Q: Here are the sequences. The target is the transcriptional regulator SlyA from Oscillospiraceae: MSSTCQSDHLGRLLGQCEHRMRMVMDRSLRQYGVTPVQCRALMYLHRQPEPVTQRQLEQYMAVKPSTINGIVGRLEEKGLLTRDACQQDARCRVLRLTEEGRRFRSDFIRIAQKTNRQMEQGFSPEELATLHRYLERVAQNLAAQMEETEL

The starting design is a 79-residue minibinder: SLPSGLSVLQRFFFYSFTSLLLLDTFREAGSPAYEDILRVFRGDDPGDGDDDRRRHRRALRIILDDFEVFYSFVTDDDD

Modelled complex:
Amino acid sequence: MSSTCQSDHLGRLLGQCEHRMRMVMDRSLRQYGVTPVQCRALMYLHRQPEPVTQRQLEQYMAVKPSTINGIVGRLEEKGLLTRDACQQDARCRVLRLTEEGRRFRSDFIRIAQKTNRQMEQGFSPEELATLHRYLERVAQNLAAQMEETEL
Amino acid sequence: SLPSGLSVLQRFFFYSFTSLLLLDTFREAGSPAYEDILRVFRGDDPGDGDDDRRRHRRALRIILDDFEVFYSFVTDDDD
């Protein structure tokens, strides 16, 4: 018998759902062949106008120079980006997504859509609409609390 | 704040996934911000000191900046 009989606090239930989603996504990224760190770097590179310097990526990811160099090297080995010297400064590196690197976005969106369909499995359309409405209400309540605790 | 252009379930999914990416990055790098970010995701109270509140605010900014990149990544059109 689990301890769920003790309490059905909304925060605990949402935390359990969030934990399960993280496990599913971690597994999905491993099956796709990128680590979460690599995924985060690719998302940034998609967001920025090209070319992006390795220093820009380092600053965004808030990691040491040796760490970012390893991340970029791994992505380069996988054919997801190319790294070149800046034209006027050989110490500067510029990064560009390859065609395979650009495909990562559509592949990721496809994975996210599949996960969303799995979460919605077994609900009737009416039940799903009600669930969405209630979760929207919860989200609004939490947003209001964050505004009351402004920095 | 969370983006308003997605369903609630999609926003919940994006929050969960963003936390995974951010926590894993900072854990692997050994960043001192890792514990502060983890406390925010767990909902732990910040400490009472000025330094504790400052670290908490910094962790919140890091999370929000990372979410904005993720949101743009999944919502922007791409050729």

Where do they meet?

A: On a mostly helical site, with hydrophobic target residues such as M21, M25, M43 and F108 among charged ones such as E18, R40 and R105. The binder mainly uses its first and third helices. All structures and outcomes here are computed by a model, not measured.

Q: What does the binder swap D79E do?

A: It is predicted to be neutral, so the starting design remains the parent sequence. Neither acid makes lasting contact with the target from this terminal loop position.

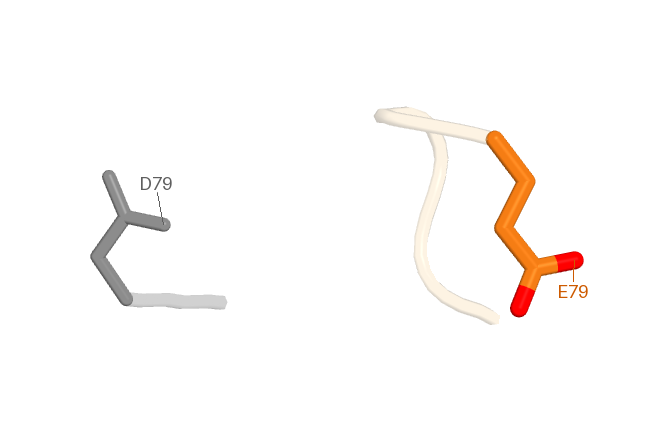
D79E, with the old binder laid onto the new pose and no target residue near enough to draw; close-ups show old side chains gray, new ones orange and target residues blue. Only one of the repeated predictions is pictured each time, with dashes for its possible hydrogen bonds; the description keeps to bonds found in a majority of the models.

Q: What about L23I, F26Y and F73M together?

A: The variant comes out far behind in the prediction, and the model cannot place it reliably. In the parent sequence, L23 only grazes target R22 and F26 rests against target A62, while F73 nestles among target M43, H46, F104, R105 and F108. Losing that ring is a plausible cause, though the swaps cannot be separated.

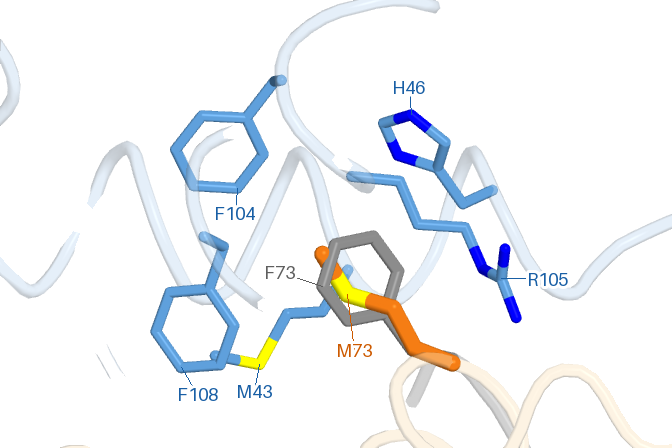
F73M beside target M43, H46, F104, R105 and F108.

Q: And F13M, D24F and F73Y?

A: They are predicted to be very harmful, leaving the binding mode uncertain. Binder F13 had met target M21, M25 and A112, and D24 had met target P36. Tyrosine keeps a ring at 73, but its hydroxyl may not fit the pocket; either other swap could also be responsible.

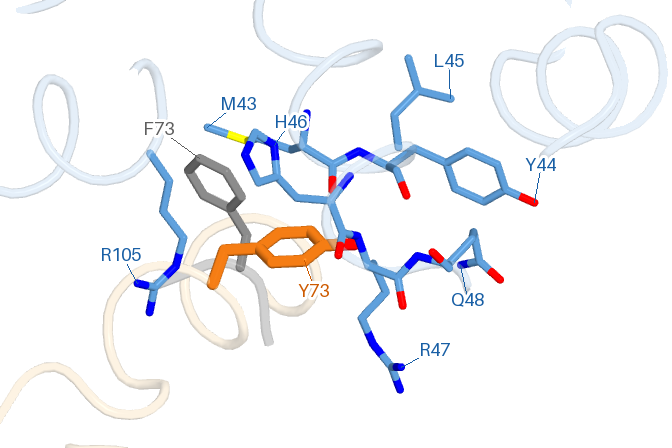
F73Y, laid onto the earlier design's pose, near target M43, H46, R47 and R105.

Q: How does F73M fare with T75S and D78E?

A: This variant is inferior by the score, with no dependable arrangement. Binder T75 only brushed target R105 and D78 had no lasting partner, so suspicion falls on flexible methionine replacing the broad, flat ring.

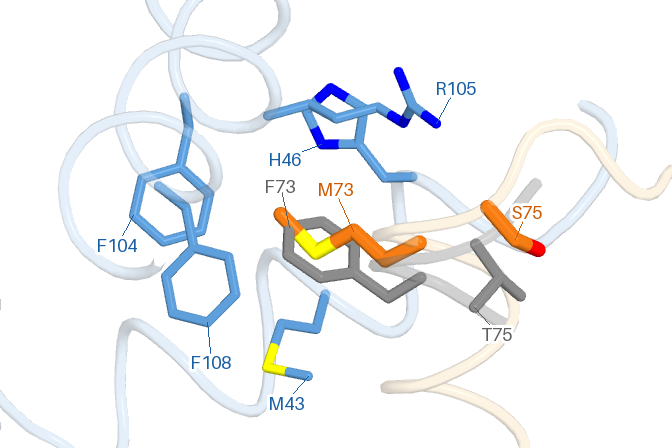
F73M and T75S, with target M43, H46, F104, R105 and F108.

Q: What happens with Q10T and D24V?

A: The pair is expected to hurt. Binder position 10 stays off the target, and V24 touches target P36 as aspartate did. Elsewhere, binder F12 loses target C17 and binder D66 packs less against target R40. Both new residues branch at the beta carbon, which helices tend to dislike, but that explanation is tentative.

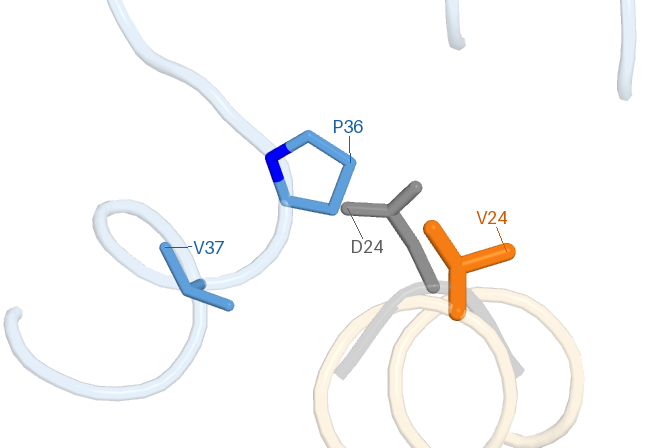
D24V beside target P36 and V37.

Q: And F73P with D79E?

A: The prediction puts it far behind, without a trustworthy pose. Since D79E alone is neutral, proline is the likely cause. It removes the pocket-filling ring and may distort the backbone that hydrogen-bonds to target R105.

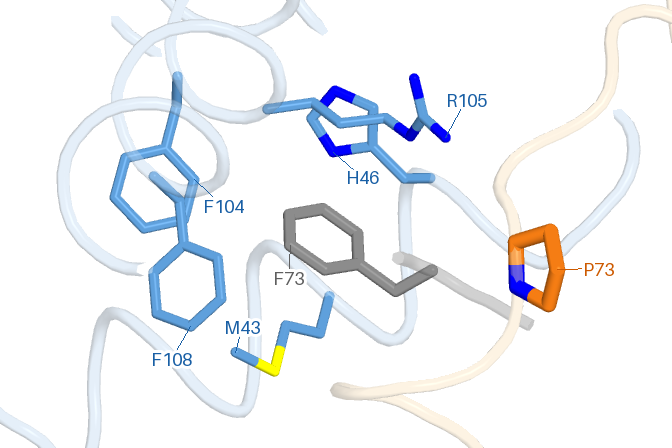
F73P, laid onto the earlier design's pose, with target M43, H46, F104, R105 and F108.

Q: What do D24E and S72R do?

A: They are predicted to be harmless but bring no gain, so the parent sequence stands. Binder E24 still meets target P36. R72 gives up serine's hydrogen bond to target R47 and only skims it, suggesting that this bond is dispensable.

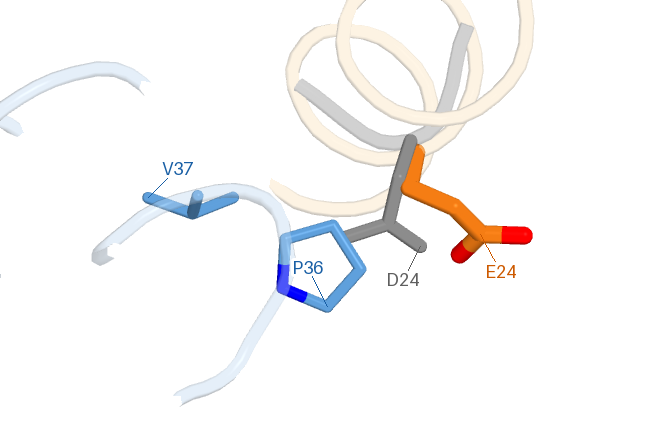
D24E beside target P36 and V37.

Q: How about L21Y with D76I?

A: That combination is predicted to be deleterious. Binder L21 fitted among target P36, C39, R40 and M43, whereas tyrosine lies against R22 and P36, perhaps too large for the original space. I76 loses the backbone hydrogen bond to target R105, and contacts shift along the binder's first helix.

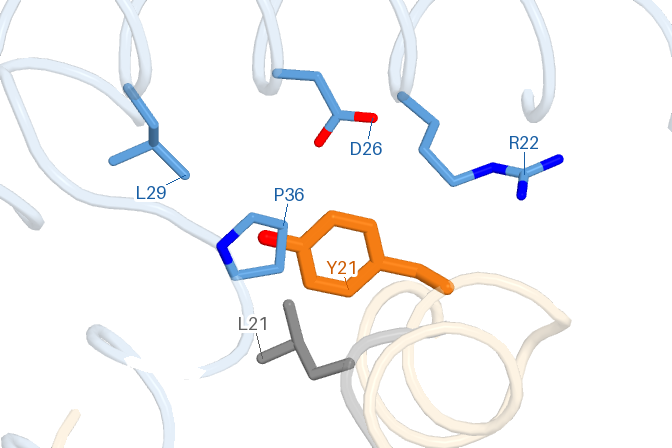
L21Y, with the old binder laid onto the new pose, near target R22, D26, L29 and P36.

Q: And L20M, L21F and F70L?

A: They come out behind in the prediction, with the placement unresolved. Binder L20 had lain against target R22 and D26, and F70 against target M43 and F108. A ring may again crowd position 21, or leucine may underfill position 70, but no swap is isolated.

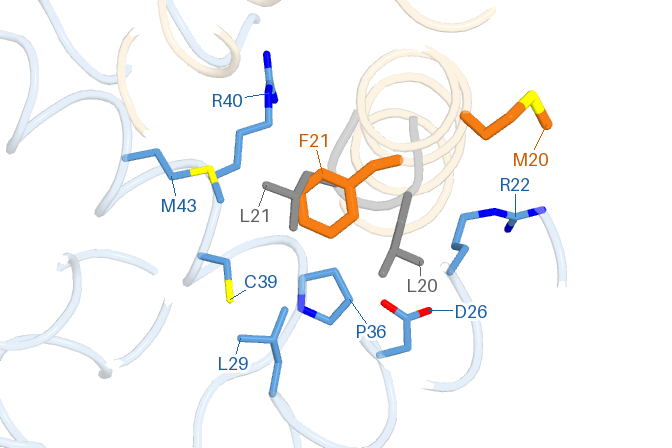
L21F and L20M, with target R22, D26, P36, C39, R40 and M43.

Q: What does L20E do alone?

A: It is expected to hurt, and no reliable complex emerges. Glutamate might seem a partner for target R22, but leucine also touched target D26. Repulsion from that acid, or the loss of hydrophobic surface, could explain the result.

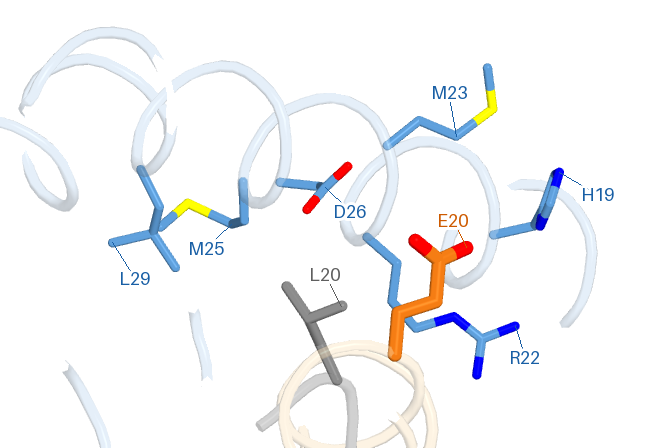
L20E, laid onto the earlier design's pose, near target R22, M25, D26 and L29.

Q: What about V8N and L22E?

A: The variant is far inferior by the score, and its position on the target is unclear. Binder V8 sat against target L135 and E136, while L22 lightly touched target R40. Both swaps make a hydrophobic side chain polar, probably giving up favorable burial.

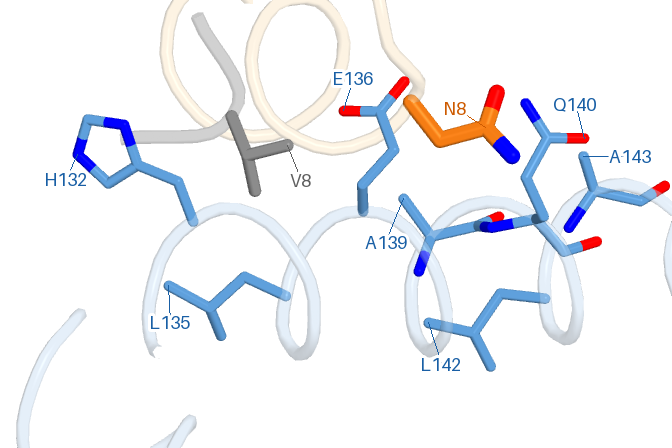
V8N, laid onto the earlier design's pose, near target H132, L135, E136 and A139.

Q: And D65Q?

A: It comes out far ahead in the prediction and becomes the parent sequence. Aspartate had no stable partner, but the longer, uncharged glutamine lies against target Y60. Binder Y15, L20 and L22 also gain contacts with target E18, P36 and R40 respectively, although binder F17 loses target M43. The benefit may combine the tyrosine contact with a resettling of the first helix.

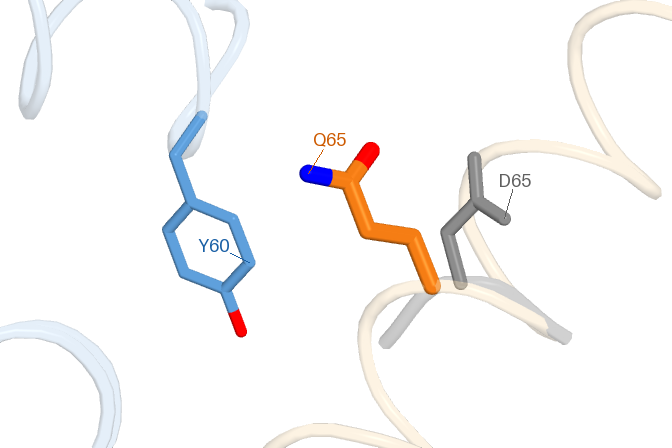
D65Q beside target Y60.

Q: What do S16T and D24S do on that background?

A: They are predicted to be beneficial, and both enter the parent sequence. Binder T16 loses serine's hydrogen bond to target E18, but still touches E18 and M21 and now reaches R22. S24 stays against target P36, giving up a salt bridge that D24 made to target R30 in the D65Q design. Threonine's extra methyl may improve the fit, though neither swap can be credited alone.

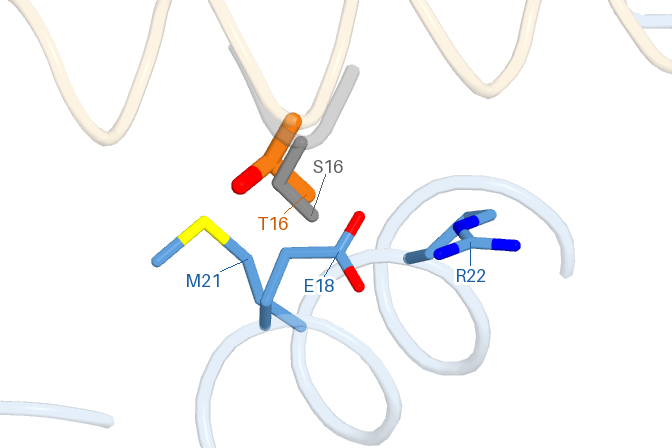
S16T with target E18, M21 and R22.

Q: How do L23W and F73Q fare?

A: They are expected to hurt badly, and the model finds no convincing placement. Polar glutamine is probably a poor substitute for the ring among target M43, F104 and F108. Tryptophan also adds bulk where leucine merely grazed target R22.

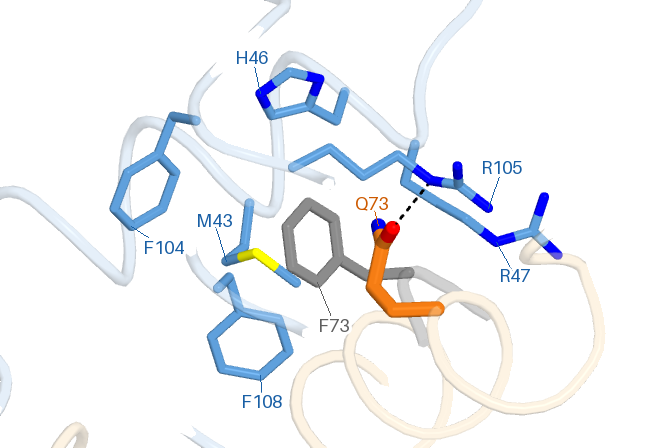
F73Q with target M43, H46, R47, F104, R105 and F108.

Q: And F26M?

A: This single swap is predicted to be strongly deleterious. The ring rested on target A62, while methionine only brushes target M61 and A62. Farther away, binder F12 loses target C17, E18 and M21, despite new contacts nearby. F26 may therefore help position the whole first helix.

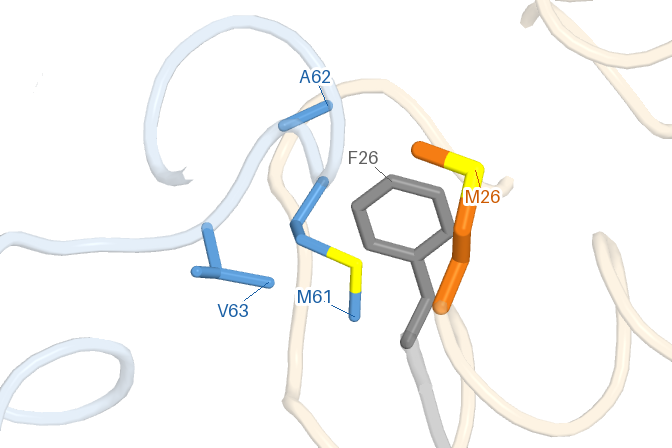
F26M near target M61, A62 and V63.

Q: What about F12S with F13Y?

A: The pair falls far behind in the prediction. Binder F12 covered target C17, E18 and M21, whereas serine scarcely reaches M21. Y13 extends beyond target M21 to M25, A112 and T115, but that apparently cannot compensate for the missing ring, and may itself be unfavorable.

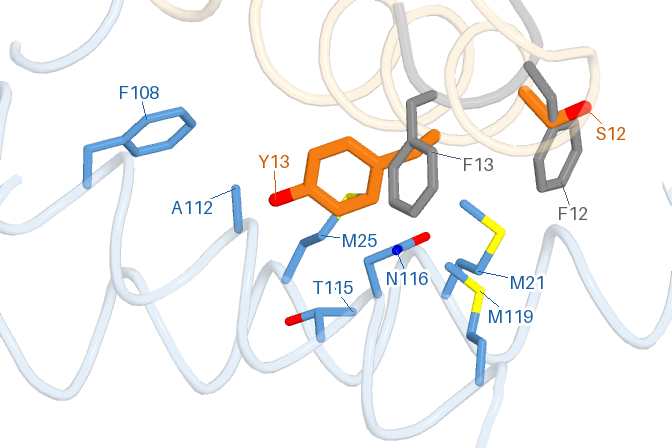
F13Y and F12S, with target M21, M25, A112 and T115.

Q: And L9F, F70A and D76G?

A: Together they are predicted to be very harmful. Binder position 9 leaves target H132 and L135 for A112. A70 no longer reaches target M43 or F108, and G76 loses both a salt bridge to target R47 and the backbone hydrogen bond to target R105. Any of these losses could contribute.

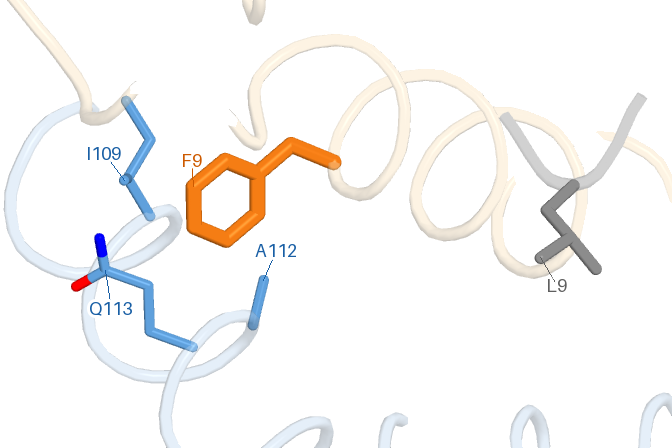
L9F, with the old binder laid onto the new pose, near target I109, A112 and Q113.

Q: What do L20M, A33L and E68R do?

A: The variant is superior by the score and becomes the parent sequence. Binder M20 keeps leucine's contacts with target R22, M25, D26 and P36. L33 just reaches target A62, R68 stays off the interface, and binder A29 loses target V63. These contacts do not explain the gain.

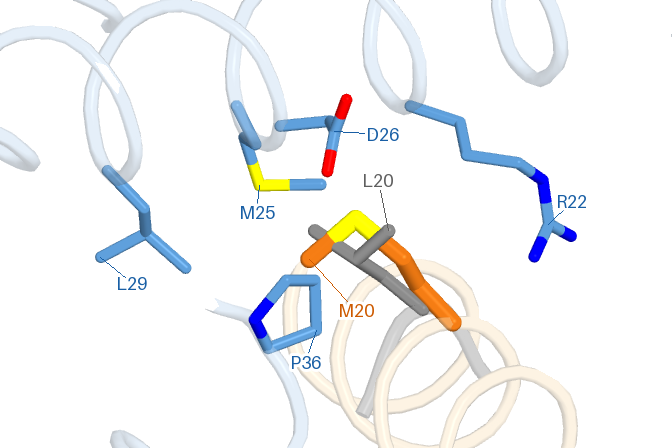
L20M with target R22, M25, D26, L29 and P36.

Q: Which design is best overall?

A: That one, carrying S16T, L20M, D24S, A33L, D65Q and E68R. It comes out far ahead of the start in the prediction, with a confidently modelled interface: SLPSGLSVLQRFFFYTFTSMLLLSTFREAGSPLYEDILRVFRGDDPGDGDDDRRRHRRALRIILQDFRVFYSFVTDDDD

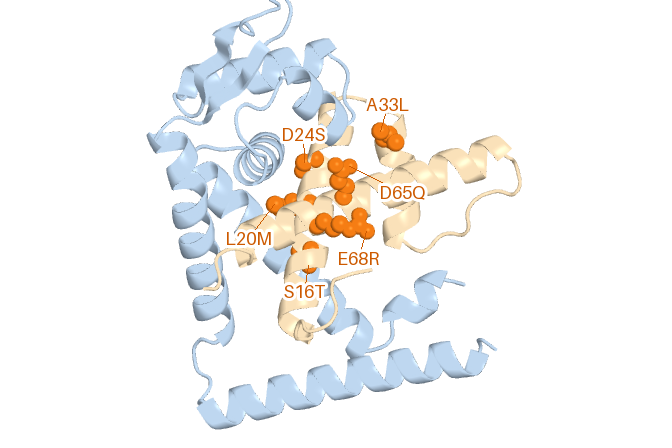
The final complex, with the target pale blue, the binder pale orange and side chains that differ from the start as orange spheres.

Q: What does this target want from a binder?

A: The predictions favor a largely hydrophobic face across two helices. On the first, binder V8 and L9 cover target L135, and phenylalanines at 12, 13 and 17 cover the patch around target M21 and M25. Position 20 suits leucine or methionine, 21 suits leucine, and 26 favors phenylalanine against target A62. Small T16 and S24 do well as a pair.

On the third helix, binder V69, F70 and F73 surround target M43, with both rings reaching target F108. Polar residues border this core: binder Q65 lies against target Y60, and binder R11 and D66 form salt bridges with target E136 and R40.

The predictions argue most directly against an acid at binder position 20 and methionine at 26. Every variant replacing F73 also falls behind, though always with other swaps. Combined swaps likewise caution against rings at 21, polar residues at 8 or 12, and shrinking 70.